Changing an antibody interface against a plant SPT4 homolog

The starting design was an antibody Fv modelled against the transcription elongation factor SPT4 homolog from flowering plants (Mesangiospermae). It sat on a largely helical, acid-rich surface, using all three heavy-chain CDR loops and CDR-L3. All structures and effects on binding described here came from computer prediction, not from laboratory measurement.

Target sequence: MGSSAPPAQIPTSFGHELRACLRCRLVKTYDQFRENGCENCPFFKMDEDPERIVDCTTPNFNGIISVMDPTRSWAARWLRIGKFVPGVYTLAVSEALPDDLQALCEEERVQYAPPKRV

Starting design: VH: EVQLVESGGGVVQPGGSLRLSCAASGFTFSDYRMHWVRQAPGKGLEWVSVISSSGDLIYYADSVKGRFSISRDDSKNSLYLQMNSLRTEDTALYYCAKQSFIFDFESGRGSSSLLVWGQGTTVTVSS VL: QSVLTQPPSASGTPGQRVTISCSGSSSIIENNYINWYQQLPGTAPKLLIYSNNNRPSGVPDRFSGSKSGTSASLAISGLQSEDEADYYCAAEQRLLRAVFGGGTKLTVL

Structure prediction before any mutation:
Amino acid sequence: MGSSAPPAQIPTSFGHELRACLRCRLVKTYDQFRENGCENCPFFKMDEDPERIVDCTTPNFNGIISVMDPTRSWAARWLRIGKFVPGVYTLAVSEALPDDLQALCEEERVQYAPPKRV
Amino acid sequence: EVQLVESGGGVVQPGGSLRLSCAASGFTFSDYRMHWVRQAPGKGLEWVSVISSSGDLIYYADSVKGRFSISRDDSKNSLYLQMNSLRTEDTALYYCAKQSFIFDFESGRGSSSLLVWGQGTTVTVSS
Amino acid sequence: QSVLTQPPSASGTPGQRVTISCSGSSSIIENNYINWYQQLPGTAPKLLIYSNNNRPSGVPDRFSGSKSGTSASLAISGLQSEDEADYYCAAEQRLLRAVFGGGTKLTVL
């Protein structure tokens, strides 16, 4: 009932090729980021510049959750992904988005919250 | 067949400006990150600047920040370096270079190198 | 600041094996692939070794690279007079900053 935003690509495998977006925590394989970029972060242009995938994503993340209706999910509110597309998300990343890419987020007027230190 | 040709070098007084150009051929210029690297007479290589393939990410060496501006025009297959407020220590041979990138699935790391270099254009800043 | 340290010079006679070291902090050497560039007199640099130990097409297999701990090495076996050049190690960091060593002038006696 009702329509929602199209979901992000769902990972086809769950090995060491998985990466998490440093801004939105969306989890996809390297090839999926190369194919469609990050569906929440098109301004990162990962599908146009493959090196952007390495800059904007990390293989170092903890925990995975599938969120099919982020606007109605209690977990999505706690993870601050309620406005993002349906998809697979990590619970935490251990790295911050590099400073120059944080500045890009400010220019694009999108929110970014760095992970807590310690 | 892959070629990079720099131009626009010359002699200028301190505080002056120059604009360098790098004409690219033999590859899809818009797909690649591009660099400027310089070499002062009798000295080693010093990285200067890089521009991403889309042109939206740009980085500079601390020694040139605020004075140099890198840009690209993909319709002309050209890379540029606008150099302002030039100093005598900016005297060097300026190379443009094309980045190569390989992703290693085993480590999850990317590997970059400067595969193709031009022959350089000389900038002399003297009073 | 020089983050990568190379000896300023090296020498050998034809047929010998010569090594050129490249050292730095553990974070620079361990965390990055190391590339090597050859610069023949009066010419532009040429990529000689990438990703620690790989040769691009056209580079003779007498050139080899290695990395161990806090240092990287370029080895040249069967030294020839045309190997007389400057050699630079480089680390290519995240977000595309390149760091070059100070360079090593190789003389063939």

Antibody residues carry the prefix H: or L: and are numbered sequentially along each chain; residues without a prefix belong to the target.

H:Arg33 in CDR-H1 formed salt bridges with Asp49, Glu51 and Asp55, while H:Asp56 in CDR-H2 paired with Arg52. In CDR-H3, H:Phe101, H:Phe103 and H:Phe105 covered a patch made of Tyr30, Pro50, Glu51 and Val54, and H:Gln99 and H:Ser112 hydrogen-bonded to Glu51. L:Arg94 and L:Leu95 lay against Asp55 and Pro98. Each design was built from, and compared with, the best one so far, called the incumbent.

Design 1 made the change H:Phe103Tyr, which seemed to leave predicted affinity for the target higher. The phenylalanine had packed against Tyr30 and Val54. Tyrosine kept both contacts and added a hydrogen bond to Arg19, so its hydroxyl probably found a polar partner at no cost to the ring's packing. This design became the incumbent.

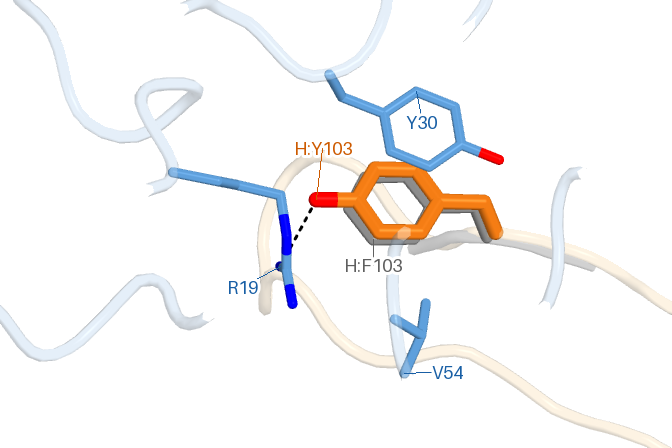
H:Phe103Tyr beside Arg19, Tyr30 and Val54, with the old side chain in gray, the new one in orange and target residues in blue. Dashes in these pictures mark polar contacts in a single prediction; the text follows the consensus of the predictions, so the two can differ.

Design 2 tried L:Leu95Arg, and the predicted change in binding was essentially nil. In the incumbent, this CDR-L3 leucine rested on Asp55, Pro98, Asp100 and Leu101. Arginine reached only Asp100, forming a salt bridge, and H:Tyr59 gained a hydrogen bond to the same residue. However, L:Arg97 lost its own bridge to Asp100, and L:Arg94 its packing on Pro98. The gains and losses apparently cancelled, and the incumbent stayed.

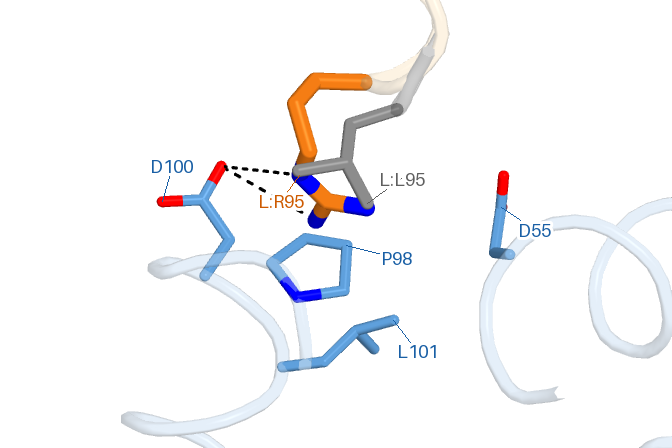
L:Leu95Arg with Asp55, Pro98, Asp100 and Leu101.

Design 3 combined H:Asp56Thr, H:Tyr103Val and L:Leu96Phe, and predicted affinity fell sharply as a result. The model could no longer place the antibody reliably. The changes removed the charge that paired with Arg52, took away the ring lying on Tyr30 and Val54, and enlarged a residue that had only grazed Glu51. Any of them could have contributed, and none was kept.

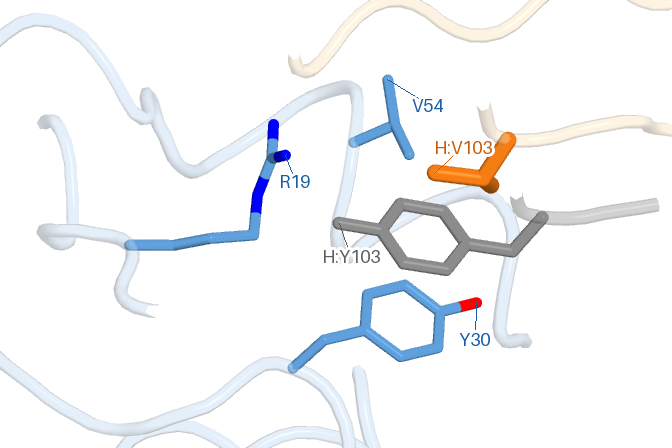
H:Tyr103Val with Arg19, Tyr30 and Val54.

Design 4 introduced H:Gly108Gln, which appeared to raise predicted affinity. This CDR-H3 glycine had offered only a backbone hydrogen bond to Arg19. Glutamine preserved it, added hydrogen bonds to the backbone of His16 and Leu18, and packed against His16 and Pro59. An amide on a flexible side chain is well suited to exposed backbone groups, which probably let the loop extend its hold. The change was carried forward.

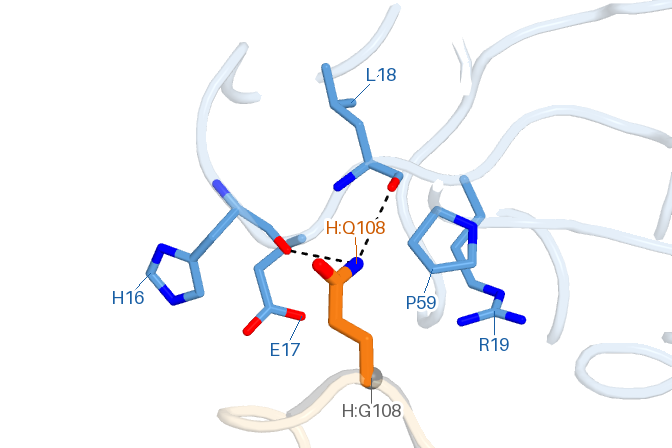
H:Gly108Gln with His16, Glu17, Leu18, Arg19 and Pro59.

For design 5, with H:Arg33Pro, H:Ser52Asn and H:Gln99His, the computed effect on binding was a decrease. The antibody adopted a different pose. Proline could not reproduce the arginine's salt bridges and merely brushed Glu17. H:Asn52 lay loosely by Tyr30, whereas the serine had been near Asp49 and Arg52, and H:His99 had no stable partner in place of the glutamine's Glu51. Losing the positive charge was a plausible cause, but three simultaneous changes could not establish it. The incumbent stayed.

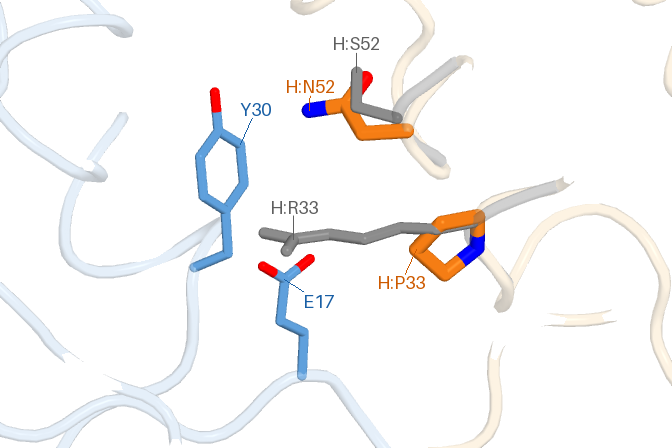
H:Arg33Pro and H:Ser52Asn with Glu17 and Tyr30, the old binder overlaid on the new pose.

Design 6 brought together H:Gln99His, H:Phe105Tyr and H:Ser107Thr, and as a result modelled affinity increased. Histidine kept the glutamine's hydrogen bond to Glu51, and position 107 made no lasting contact with either serine or threonine. H:Tyr105 still packed on Tyr30, but also packed against and hydrogen-bonded to Asp31. A hydroxyl meeting a carboxylate was the most visible gain, although it was never tested alone. All three changes entered the incumbent.

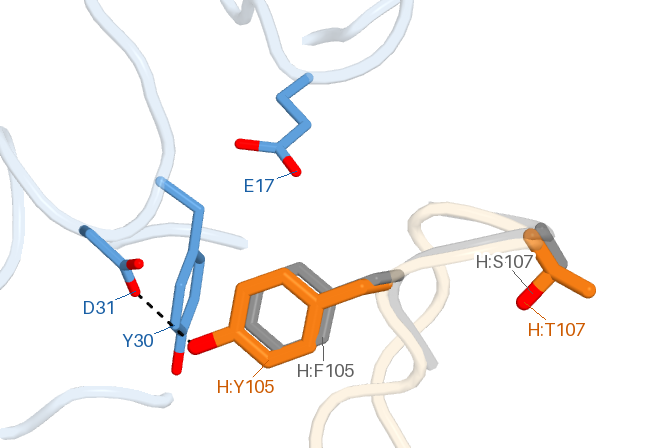
H:Phe105Tyr and H:Ser107Thr with Glu17, Tyr30 and Asp31.

In design 7, H:Tyr103Gln seemed to leave predicted affinity far lower. The tyrosine had joined Arg19, Tyr30 and Val54; with glutamine, no dependable pose emerged. Glutamine can form hydrogen bonds but has no broad, flat face to pack with. Since phenylalanine had supported the starting pose without a hydroxyl, the ring was probably the essential part. The tyrosine was retained.

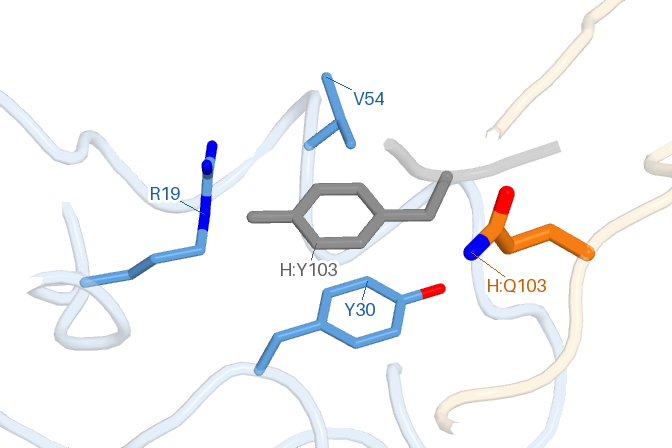
H:Tyr103Gln with Arg19, Tyr30 and Val54, the variant overlaid on the earlier design's pose.

Design 8 carried H:Arg33Asn, H:Ser52Glu and H:Tyr103Leu, for which the predicted change in binding was a large decrease. The pose shifted. H:Asn33 hydrogen-bonded to Glu17 in place of the arginine's bridges to Asp49 and Glu51, and H:Leu103 packed on Phe14 and Ile64, away from the tyrosine's site. H:Glu52, replacing a barely engaged serine, lay on Tyr30 and near the like charge of Asp31. New contacts in a new pose evidently did not make up for the old ones, and the design was set aside.

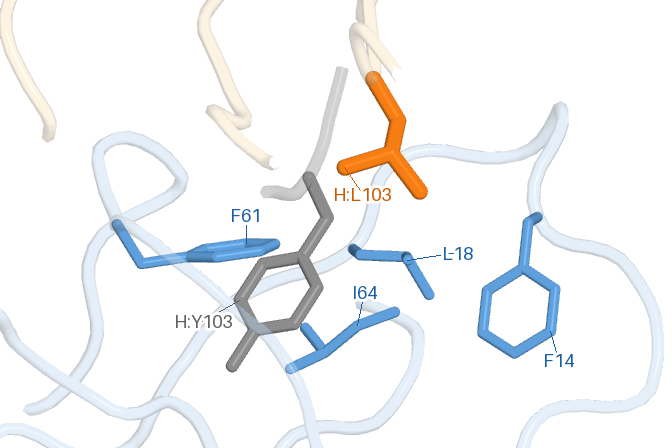
H:Tyr103Leu with Phe14, Leu18, Phe61 and Ile64, the old binder overlaid on the new pose.

With H:Arg33Tyr, H:Tyr105Phe and H:Gly110Pro in design 9, expected affinity dropped steeply. Here too the antibody sat differently. H:Tyr33 packed on and hydrogen-bonded to Glu17, leaving the arginine's acidic partners behind. H:Phe105 met Phe14 instead of Tyr30 and Asp31, and H:Pro110 lay on Phe61, whereas the glycine had only skimmed Val54. Phenylalanine at 105 had suited the original pose before, so suspicion fell more on the lost charge or the stiffened loop. The incumbent stayed.

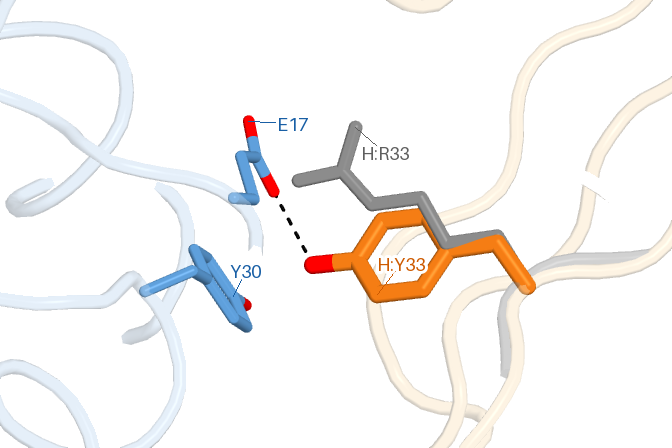
H:Arg33Tyr with Glu17 and Tyr30, the old binder overlaid on the new pose.

Design 10 tested H:Phe101Met, which appeared to lower predicted affinity. The phenylalanine had packed on Pro50, Glu51 and Val54. Methionine kept the first two but lost Val54, and elsewhere in the loop H:Gln108 lost its hydrogen bond to the Leu18 backbone. A slender, flexible chain probably filled this surface less well than a rigid ring, and the change was dropped.

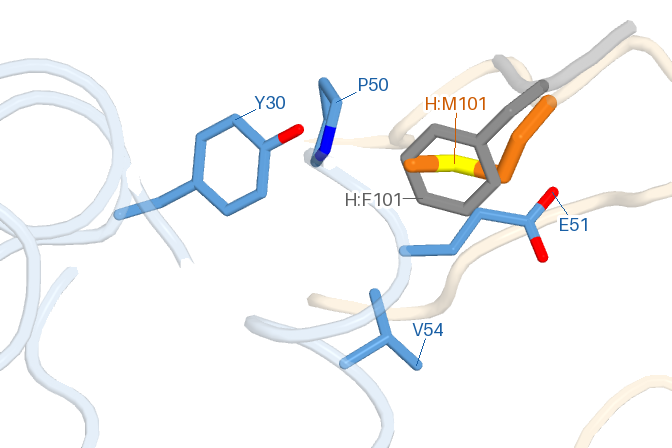
H:Phe101Met with Tyr30, Pro50, Glu51 and Val54.

For H:Phe101Tyr, in design 11, the modelled effect on binding was a decrease. Tyrosine touched the same Pro50, Glu51 and Val54, so the contacts did not explain the result. One possibility is that its hydroxyl was partly shielded from water without gaining a partner, unlike the hydroxyl at position 103. Phenylalanine remained.

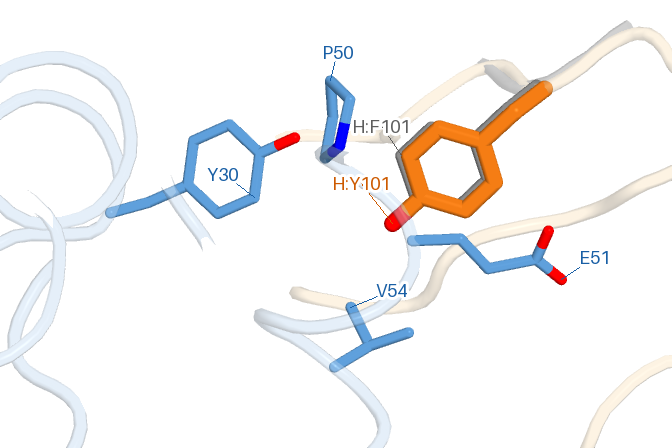
H:Phe101Tyr with Tyr30, Pro50, Glu51 and Val54.

Design 12 made the change H:Gln108Pro, and predicted affinity decreased greatly as a result. Proline kept the backbone hydrogen bond to Arg19 and the packing on Pro59, but could not bond to the backbone of His16 and Leu18. H:Tyr105 also left Tyr30 and Asp31 for His16. Glycine had lacked the glutamine's bonds too, yet had left residue 105 on Tyr30, which suggested that proline's constrained backbone distorted the loop. The glutamine stayed.

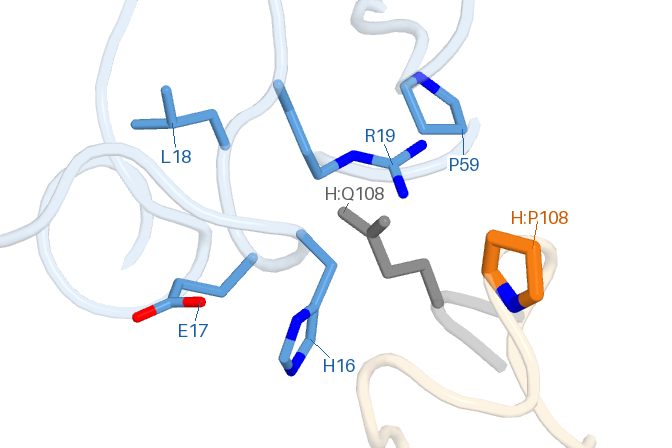
H:Gln108Pro with His16, Glu17, Leu18, Arg19 and Pro59.

In design 13, H:Arg33Lys seemed to leave predicted affinity where it was. Lysine reproduced the salt bridges to Asp49 and Glu51 and the packing on Glu51. The arginine's close approach to the like-charged Arg52 disappeared, and L:Leu96 gained packing on Glu51, with no clear net benefit. Either long, positive side chain apparently served, and the incumbent kept its arginine.

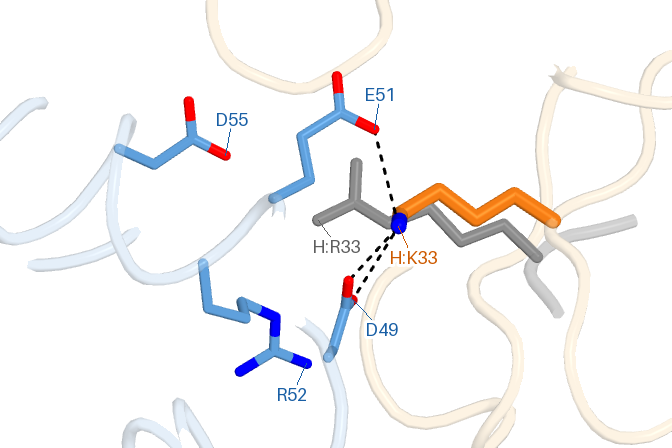
H:Arg33Lys with Asp49, Glu51, Arg52 and Asp55.

Design 14 tried H:Arg33Ser, and the computed change in binding was a large decrease. Short and neutral, serine could not replace the bridges to Asp49 and Glu51. The antibody settled in another pose, with the serine just grazing Glu17. This single change supported what the combinations containing proline, asparagine and tyrosine had hinted: a positive charge here probably anchored the pose. It was not adopted.

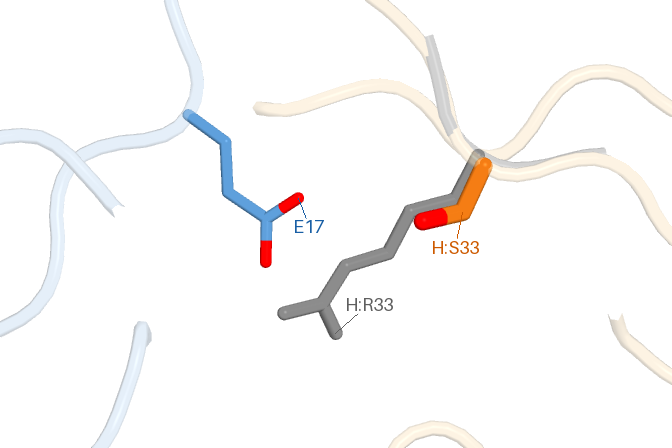
H:Arg33Ser with Glu17, the old binder overlaid on the new pose.

Design 15 introduced L:Leu95Tyr, and expected affinity held about steady. Of the leucine's partners, Asp55, Pro98, Asp100 and Leu101, tyrosine kept only Pro98. L:Arg94 also lost its packing on Pro98 and its hydrogen bond to the Asp55 backbone. Taken with the arginine variant, this suggested that the leucine's packing contributed little. The incumbent was unchanged.

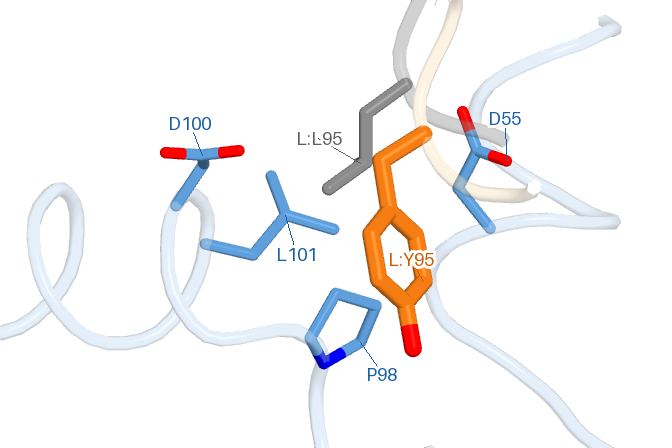
L:Leu95Tyr with Asp55, Pro98, Asp100 and Leu101.

Design 16 combined H:Asp31Glu, H:Asp56Tyr and H:Tyr103Arg, which appeared to leave predicted affinity much lower. No trustworthy pose was found. H:Asp31 had made no consistent contact, but H:Asp56 had packed on Lys45 and paired with Arg52, a pairing that needs a negative charge. Arginine at 103 removed the ring and would have brought a positive charge near Arg19. The contributions could not be separated, and all three changes were discarded.

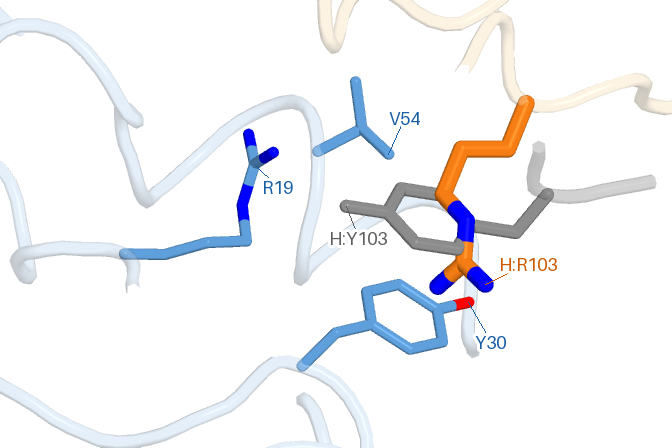
H:Tyr103Arg with Arg19, Tyr30 and Val54.

As a result of H:Ser54Glu, H:Leu57Arg and H:Phe101Leu in design 17, modelled affinity fell heavily. The complex could not be placed with confidence. The serine had sat loosely near Lys45, Glu48 and Arg52, and H:Leu57 had packed on Arg52, so the new charges may have met like charges at Glu48 and Arg52. Leucine at 101 also removed the ring from Pro50, Glu51 and Val54. No single cause could be assigned, and the incumbent stayed.

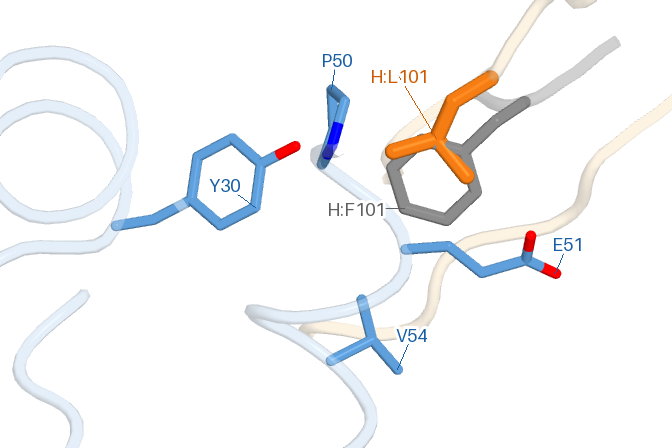
H:Phe101Leu with Tyr30, Pro50, Glu51 and Val54.

The best design overall was therefore design 6, carrying H:Gln99His, H:Phe103Tyr, H:Phe105Tyr, H:Ser107Thr and H:Gly108Gln, all in CDR-H3. It was predicted to bind far better than the starting design, although its modelled interface was only moderately confident.

Final design: VH: EVQLVESGGGVVQPGGSLRLSCAASGFTFSDYRMHWVRQAPGKGLEWVSVISSSGDLIYYADSVKGRFSISRDDSKNSLYLQMNSLRTEDTALYYCAKHSFIYDYETQRGSSSLLVWGQGTTVTVSS VL: QSVLTQPPSASGTPGQRVTISCSGSSSIIENNYINWYQQLPGTAPKLLIYSNNNRPSGVPDRFSGSKSGTSASLAISGLQSEDEADYYCAAEQRLLRAVFGGGTKLTVL

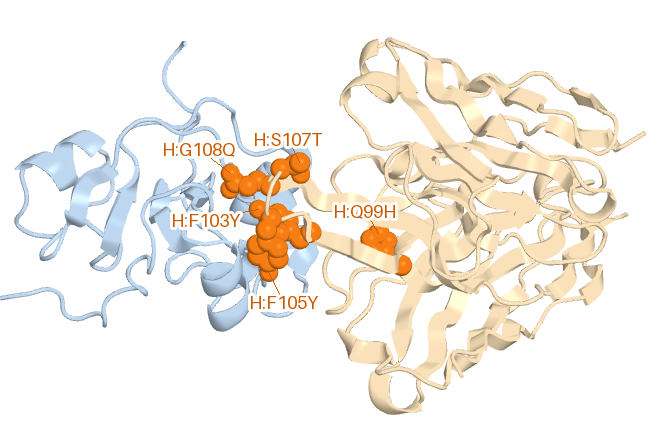
The whole final complex, with the target in pale blue, the binder in pale orange and side chains that differ from the start as orange spheres.

Against this target, the predictions favored a positive side chain at heavy-chain position 33, arginine or lysine, facing Asp49 and Glu51. They also favored aromatic rings over the Tyr30, Pro50 and Val54 patch: phenylalanine at H:101, and tyrosine at H:103, where it could bond to Arg19. Glutamine at H:108 extended the interface to the backbone of His16 and Leu18. Tyrosine at H:105, reaching Asp31, belonged to the best design but gained its place only alongside other changes. H:Asp56 against Arg52, hydrogen bonds from H:His99 and H:Ser112 to Glu51, and L:Arg94 against Val54, Asp55 and Glu95 completed the main contacts, though their individual worth was not established. L:95 tolerated quite different side chains.

The predictions argued against a neutral residue at H:33, a non-aromatic one at H:101 or H:103, and proline at H:108. They favored adding a polar group where the target offered it a partner and the existing packing survived, and not where, as with tyrosine at H:101, it found none.